Mutating a minibinder against a DUF2384 domain-containing protein

The target was a DUF2384 domain-containing protein from Rhizobiaceae.

Target sequence: MRTSANMPIRQRLEVASHGQIHSYNGTTVLELTKLGFSVEELHRFVAPRRTLARRIANGEPLTIGENDGALRVARVMKLAERVFGDIGRAQKWLRKPNRGMQGIVPIDLLEAESGAVLVEQALHQIDHGIYV

Starting binder sequence: DDLPLNESDLRKLRLIKFLRQQLQVFKRKFRDQIQLIRNKQRNGQTPTEMDYMVARGLRLLVNSTKRQIRRVQRRLRRERRERRRAQQ

Computed backbone of the complex, before any changes:
């Protein structure tokens, strides 16, 4: 594996994606529950219901992709908590139809990175007072 | 066609429509970034590392949006199939 200084950008992104330390993901799942998500609904963001149930029951680590999904949701929720000052308000906002998103419910977007980017953009607009 | 749309179906259809709109936005931004890189090359300028990183990021967003649309479509079809069977 080449150093990031002399590799093509695509290759460097691939190295960063695969070079992350594979963490035990019990902490990540716990973090999401502390942010107000039920374990049951984590299938939307982390892993299918059967897979997630098995990983929890057997103490199995999440895959890199599953962990990335969990971290994505945590990232967005931490931003929302900062914007609204409270986890409860952040969770309510996430679950209500949003006028700035043509009536889309923001939580439905969090299943992919592209949707999470859109939710973050909306939160930044609220945080900076660029909204109606 | 033979099963009425319920609110869950409509929520998914609206999400698909919204994501298709955002897909076109990301695609346009990707094309504009590629043109920026090509213009620099044509003008004897060297595109920066940041220029290429932006293009790759936009390509990844395009691909992620396509995958999300397909996932929602599959979920919609699966749920309608289950509902149809429950009525028989």
């Amino acid at each position: 594996m080449r150093t990031s200084a002399n590799m093509p950008i695509r290759q460097r992104l691939e190295v960063a994606s695969h070079g992350q330390i594979h963490s035990y993901n019990g902490t990540t799942v716990l973090e999401l529950t502390k942010l107000g998500f039920s374990v049951e609904e984590l299938h939307r963001f982390v892993a299918p219901r059967r897979t997630l149930a098995r990983r929890i029951a057997n103490g199995e680590p999440l895959t890199i992709g599953e962990n990335d999904g969990a971290l994505r949701v945590a990232r967005v929720m931490k931003l929302a908590e900062r914007v609204f000052g409270d986890i409860g308000r952040a969770q309510k906002w996430l679950r209500k139809p949003n006028r700035g998103m043509q009536g889309i419910v923001p939580i439905d977007l969090l299943e992919a990175e592209s949707g999470a980017v859109l939710v973050e953009q909306a939160l930044h607009q609220i945080d900076h007072g660029i909204y109606v | 066609d033979d099963l009425p749309l319920n609110e869950s179906d409509l929520r998914k259809l609206r999400l698909i429509k919204f994501l298709r709109q955002q897909l076109q936005v990301f695609k346009r931004k990707f094309r504009d970034q590629i043109q920026l890189i090509r213009n620099k090359q044509r003008n004897g300028q060297t595109p920066t590392e940041m220029d290429y990183m932006v293009a790759r990021g936009l390509r990844l967003l395009v691909n992620s949006t396509k995958r999300q649309i397909r996932r929602v479509q599959r979920r919609l079809r699966r749920e309608r199939r289950e509902r149809r069977r429950a009525q028989q």

All structures and outcomes described here are computed predictions, and no affinity was measured.

1. The first variant carried S64D, in the binder's second helix, where Ser64 hydrogen-bonded to the target's Ser114, including its backbone. The predicted effect was strongly positive, and this became the best design so far. Asp64 kept those bonds, rested against Ser114 and added a bond to the backbone of the target's Glu113. These target residues begin a helical stretch, where backbone NH groups tend to be exposed, so a carboxylate probably caps the site better than a hydroxyl can.

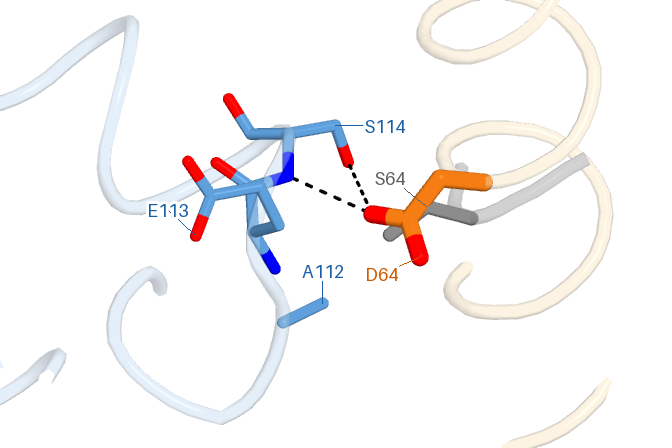
S64D beside the target's Ala112, Glu113 and Ser114, with the old side chain in gray, the new one in orange and target residues in blue. Here and below, any dashes link polar atoms that lie close in one sampled model; the text counts only contacts that most of the models share.

2. F18Y added a hydroxyl to a ring on the binder's first helix that lay against the target's Met101, Gln102, Ile104, Leu109 and Leu118. The predicted effect was neutral, and Phe18 stayed. Tyr18 kept all of these partners except Leu118, which suggests that the ring did the useful work and the hydroxyl was merely tolerated.

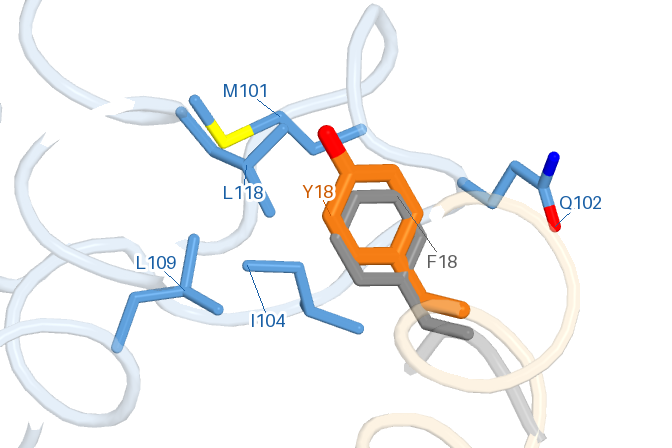
F18Y with the target's Met101, Gln102, Ile104, Leu109 and Leu118.

3. One turn earlier in that helix, Leu15 touched the target's Ile104 and Leu109. With L15F, the variant underperformed the best design so far in silico and was dropped. Phe15 kept both contacts and reached the target's Asp108, but the binder's Arg11 lost its salt bridge to Asp108 and its packing on Val105. Arg11 also escaped a close approach to the target's like-charged Arg44, evidently without enough benefit to compensate. The larger ring may have crowded this end of the interface.

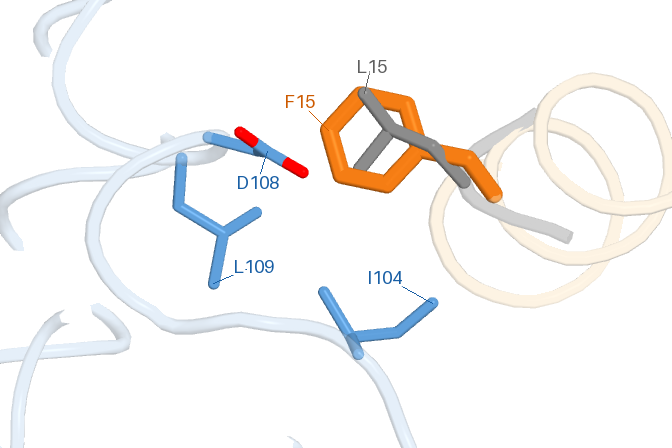
L15F with the target's Ile104, Asp108 and Leu109.

4. R14L put a hydrophobic residue in place of a first-helix arginine that only grazed the target's Ile104. Performance in silico was essentially unchanged, so the mutation was not kept. Leu14 did settle against the target's Gly103 and Ile104, but extra packing at what was probably the rim of the site brought no predicted gain.

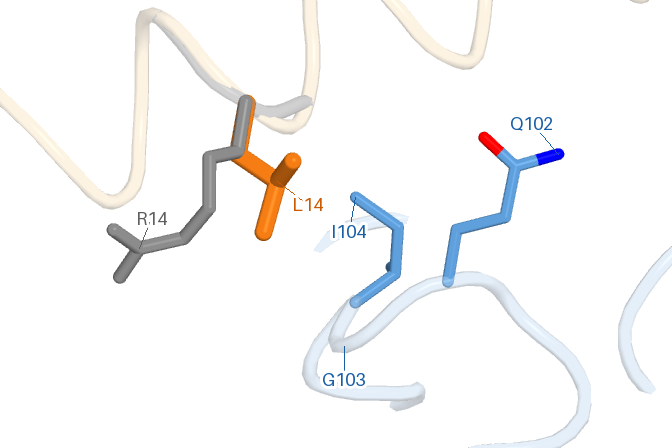
R14L near the target's Gln102, Gly103 and Ile104, with the old binder superimposed on the new pose.

5. In the binder's second helix, Arg71 made only light contact with the target's Glu111 and Ala112. R71K had no appreciable predicted effect, and arginine remained. Lys71 preserved the positive charge and still brushed Glu111, so the exchange apparently traded one loose contact for another.

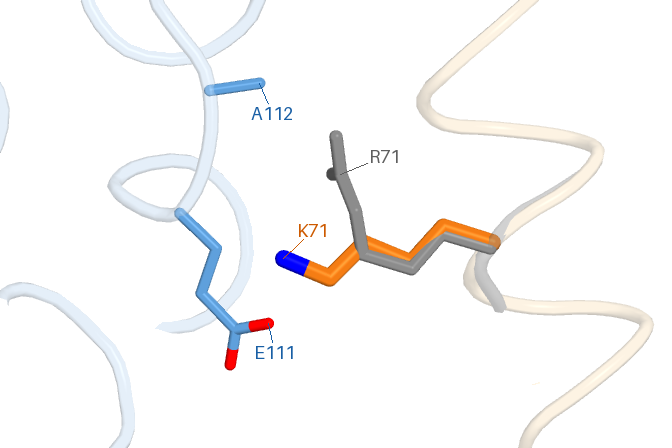
R71K with the target's Glu111 and Ala112.

6. F26L removed an aromatic ring, farther along the binder's first helix, that rested on the target's Leu118. The variant performed on a par with the best design so far in silico and was not carried forward. Leu26 had no persistent contact with the target, implying that the ring's packing on Leu118 was dispensable.

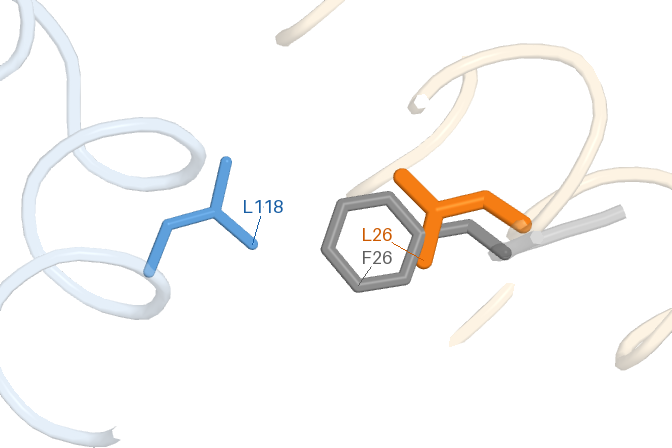
F26L with the target's Leu118.

7. F26Y instead added a hydroxyl to the same ring beside the target's Leu118. Here the predicted effect was negative, and Phe26 was retained. Tyr26 only skimmed the target's Ser114 and Leu118, while the binder's Thr65 lost its hydrogen bond to Ser114 and its Gln68 gained one. Since leucine had given up the Leu118 contact at no cost, weaker packing is an unlikely explanation. The longer, more polar side chain may have disturbed the fit around Ser114.

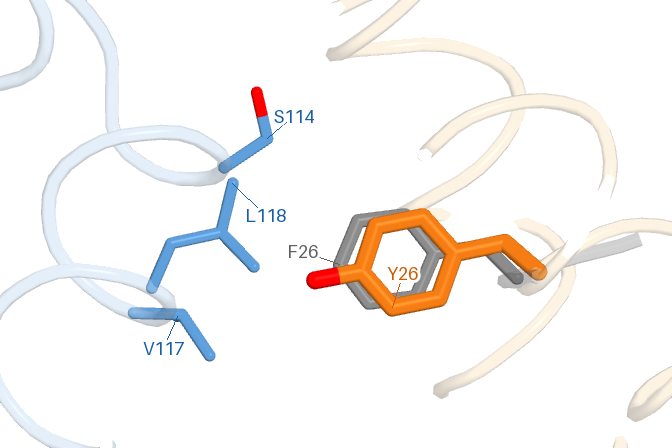
F26Y with the target's Ser114, Val117 and Leu118.

8. F18L replaced the binder ring that spanned the target's Met101, Gln102, Ile104, Leu109 and Leu118 with a smaller aliphatic group. This variant underperformed severely in silico and was discarded. The complex could not be modelled with confidence, leaving no reliable new contacts to describe. Given that tyrosine was tolerated, the patch seems to need the breadth of an aromatic ring, and hydrophobicity alone was not enough.

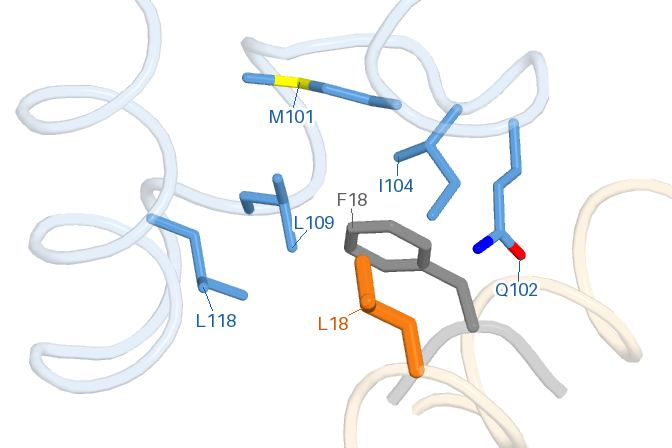
F18L with the target's Met101, Gln102, Ile104, Leu109 and Leu118.

9. R14N exchanged the binder's Arg14, with its glancing contact on the target's Ile104, for a short, uncharged polar residue. The predicted effect was negligible, and the best design so far stood. Asn14 touched Ile104 just as lightly. Together with the leucine variant, this suggested that neither the charge nor the length of Arg14 mattered much.

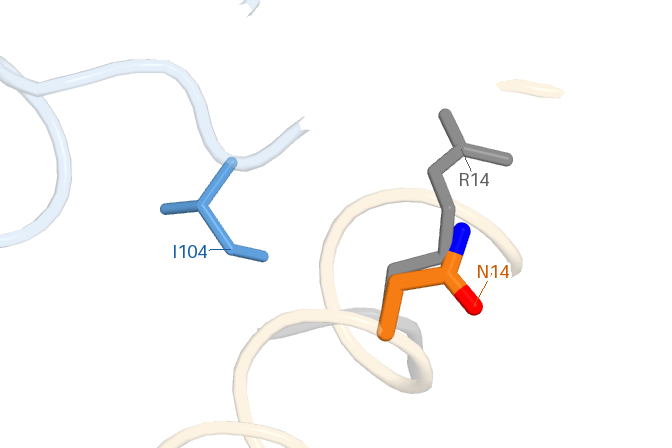
R14N with the target's Ile104.

10. Leu19, on the binder's first helix, only just reached the target's Leu109. Swapping it for its isomer, L19I, made no real difference in silico, so leucine stayed. Ile19 sat more fully against Leu109, but this was perhaps too small an addition beside a residue that the binder's Leu15 and Phe18 already covered.

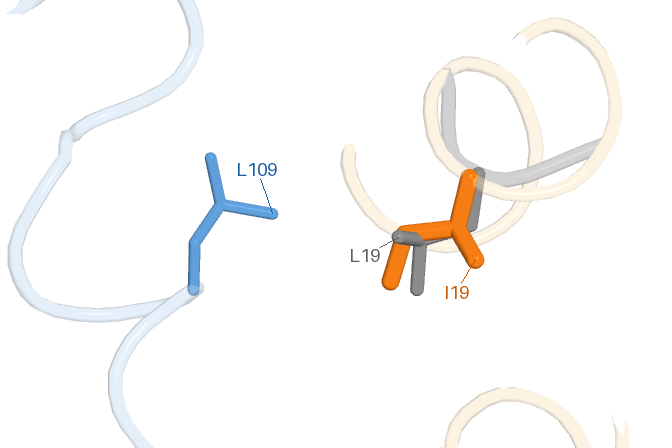
L19I with the target's Leu109.

11. L15A cut the binder's Leu15, which lay on the target's Ile104 and Leu109, back to a methyl group. The predicted effect was strongly negative, and the mutation was rejected. No dependable binding arrangement emerged, so the reason has to be inferred: alanine was probably too small to cover these hydrophobic residues. With phenylalanine also disfavored, the position appeared to call for an intermediate size.

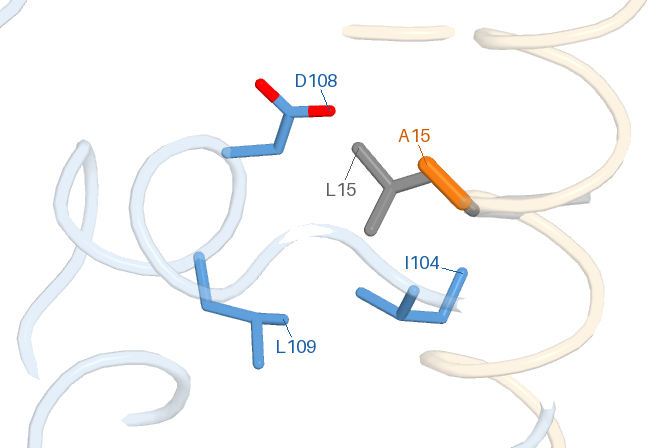
L15A near the target's Ile104, Asp108 and Leu109, with the variant superimposed on the earlier design's pose.

12. T65S removed a methyl group next to Asp64 in the binder's second helix, where Thr65 hydrogen-bonded to the target's Ser114. The variant outperformed its parent in silico and became the best design so far, now carrying S64D and T65S. Ser65 itself made only faint contact with Ser114, but the binder's Phe26 now packed against that residue and its Leu61 against the target's Glu113. The smaller side chain may have let its neighbors settle closer, which would also mean that the threonine's hydrogen bond had been expendable.

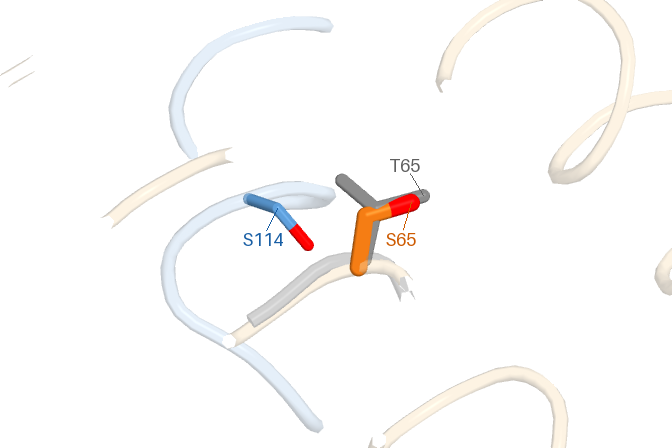
T65S with the target's Ser114.

13. Gln22, in the binder's first helix, leaned on the target's Leu118. Making it aromatic with Q22Y left the predicted outcome about where it was, and the mutation was set aside. Tyr22 lay on the same leucine. Elsewhere, the binder's Leu15 gained contact with the target's Asp108 and its Gln68 bonded to Ser114, while Phe26 drew away from Ser114. Contacts seem to have been redistributed without improving the overall fit.

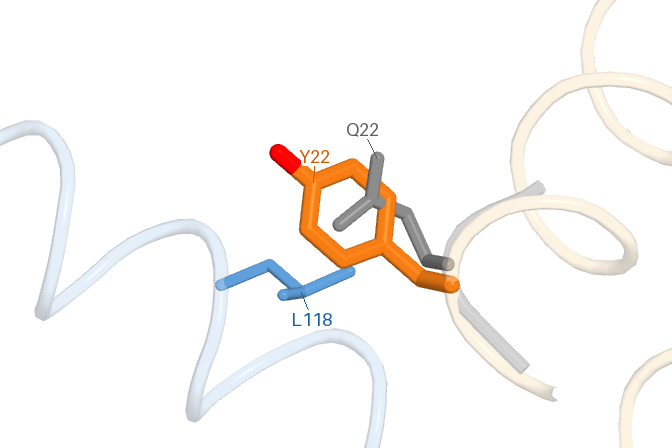
Q22Y with the target's Leu118.

14. R75K altered the second-helix arginine that formed a salt bridge with the target's Glu111. In silico, the variant matched the best design so far, which kept its arginine. Lys75 made the same salt bridge, as might be expected of another long, flexible, positively charged side chain.

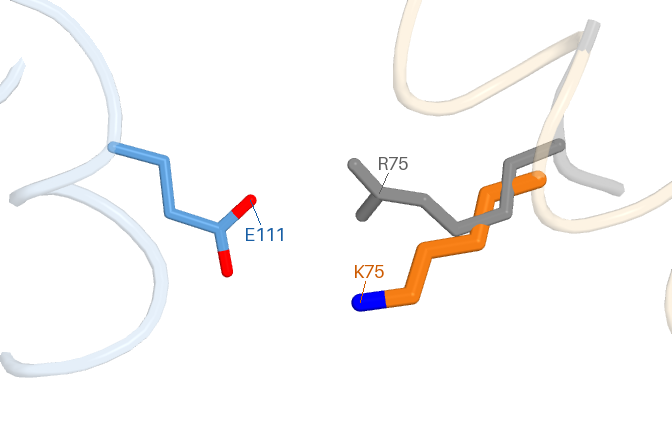
R75K with the target's Glu111.

15. Q68F introduced an aromatic ring into the binder's second helix, where Gln68 rested on the target's Ala112. The predicted effect was positive, and the mutation joined S64D and T65S in the best design so far. Phe68 kept the Ala112 contact and extended onto the target's Leu109 and Glu111. The ring probably covered nonpolar surface that the polar amide had used poorly, bringing the second helix onto the same Leu109 that Phe18 contacted from the first.

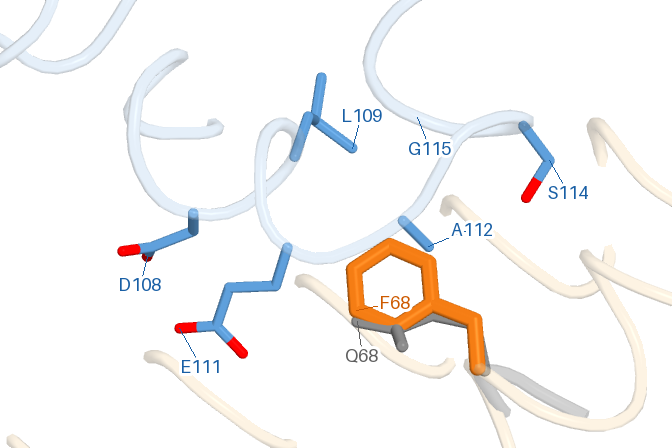
Q68F among the target's Asp108, Leu109, Glu111, Ala112, Ser114 and Gly115.

16. L15V shortened the binder's Leu15, whose steady partner in this design was the target's Ile104. The variant neither outperformed nor underperformed in silico, and leucine was kept. Val15 still lay against Ile104; the binder's Leu19 gained packing on the target's Leu109, while Phe18 lost its contact with Leu118. Valine apparently offered enough bulk where alanine had not, although alanine was tested before T65S and Q68F were in place.

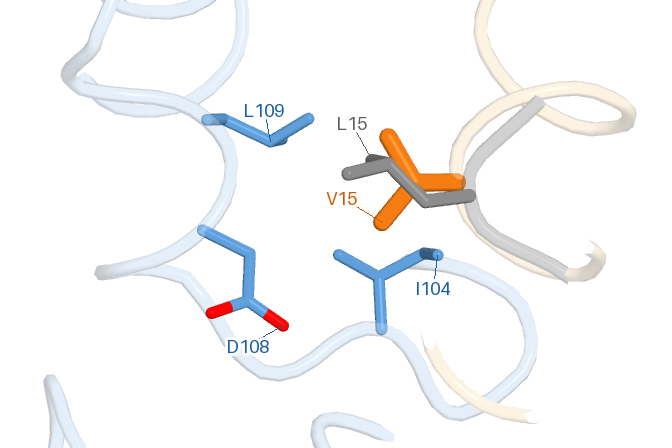
L15V with the target's Ile104, Asp108 and Leu109.

17. R75G removed the side chain of the binder's Arg75, the salt-bridge partner of the target's Glu111. The predicted effect was again neutral, and the mutation was not adopted. Gly75 made no lasting contact with the target. The ion pair therefore seems to have contributed little, as is common for salt bridges exposed to water, and this would also explain why lysine had served equally well.

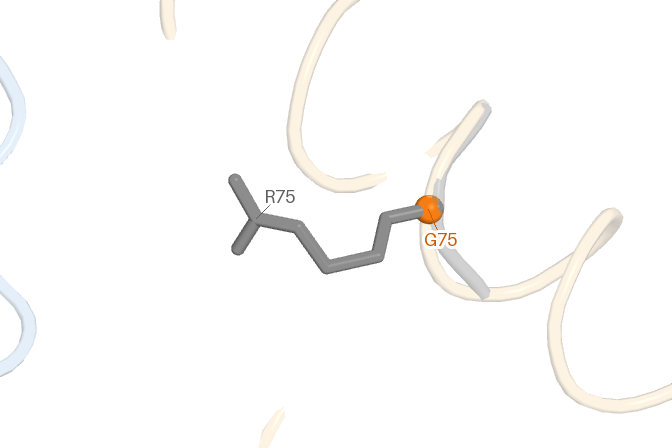
R75G with the old binder superimposed on the new pose and no target residue near enough to be drawn.

18. L15T placed a partly polar side chain where the binder's Leu15 packed against the target's Ile104. The variant held level with the best design so far in silico and did not replace it. Thr15 only brushed the target's Ile104, Asp108 and Leu109, and the binder's Leu19 again moved onto Leu109. Threonine is close to valine in shape, so moderate size may matter more here than strict hydrophobicity, perhaps with help from Leu19 and Phe68.

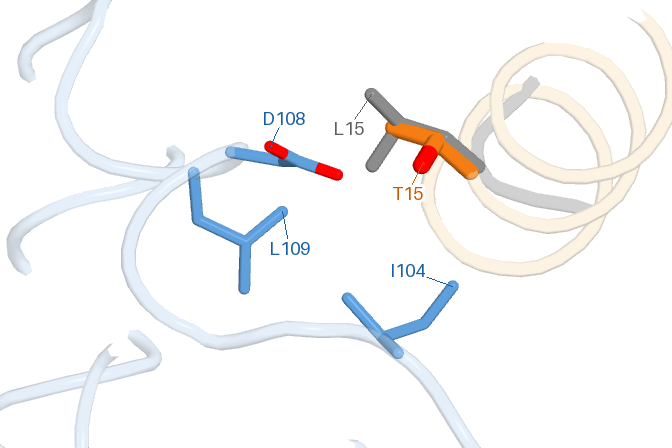
L15T with the target's Ile104, Asp108 and Leu109.

19. R14I put a branched hydrophobic residue in place of the binder's Arg14, which still barely reached the target's Ile104. There was no meaningful predicted effect, and arginine was retained. Ile14 made marginal contact with the target's Gln102 and Ile104. Like leucine and asparagine before it, it pointed to a peripheral position that was indifferent to side-chain chemistry.

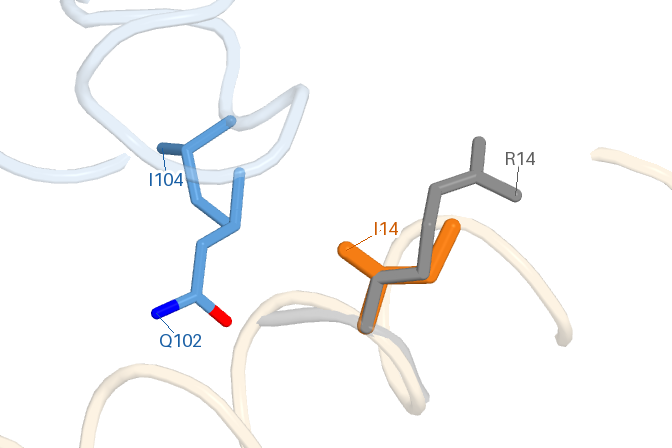
R14I with the target's Gln102 and Ile104.

The best design overall was that of variant 15, combining S64D, T65S and Q68F. It far outperformed the starting design in silico, and its interface was modelled with confidence.

Final binder sequence: DDLPLNESDLRKLRLIKFLRQQLQVFKRKFRDQIQLIRNKQRNGQTPTEMDYMVARGLRLLVNDSKRFIRRVQRRLRRERRERRRAQQ

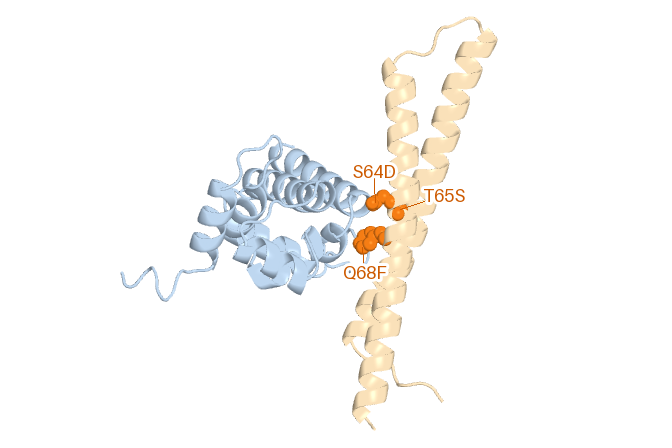
The whole final complex, with the target in pale blue, the binder in pale orange and the side chains that differ from the start as orange spheres.

Against this target, the predictions favor a binder that covers the hydrophobic patch around Ile104 and Leu109 and hydrogen-bonds to the backbone at Glu113 and Ser114. On the binder's first helix, position 18 needs an aromatic ring, phenylalanine or tyrosine, to span the target's Met101, Gln102, Ile104 and Leu109. Position 15 needs a medium-sized side chain beside Ile104, with leucine, valine and threonine performing alike. On the second helix, the predictions favor aspartate at 64 for the backbone bonds, the smaller serine over threonine at 65, and phenylalanine at 68 across the target's Leu109, Glu111 and Ala112.

The choices to avoid, by the same predictions, are leucine at binder position 18, alanine or phenylalanine at 15, and tyrosine at 26, although leucine was acceptable there. Binder positions 14, 19, 22, 71 and 75 accepted every substitution tried, even one that removed the salt bridge to the target's Glu111. The binder's Arg11 and Gln21, paired with the target's Asp108 and Gln102, and its Leu61, against Glu113 and Ser114, were never mutated, so their importance remains untested.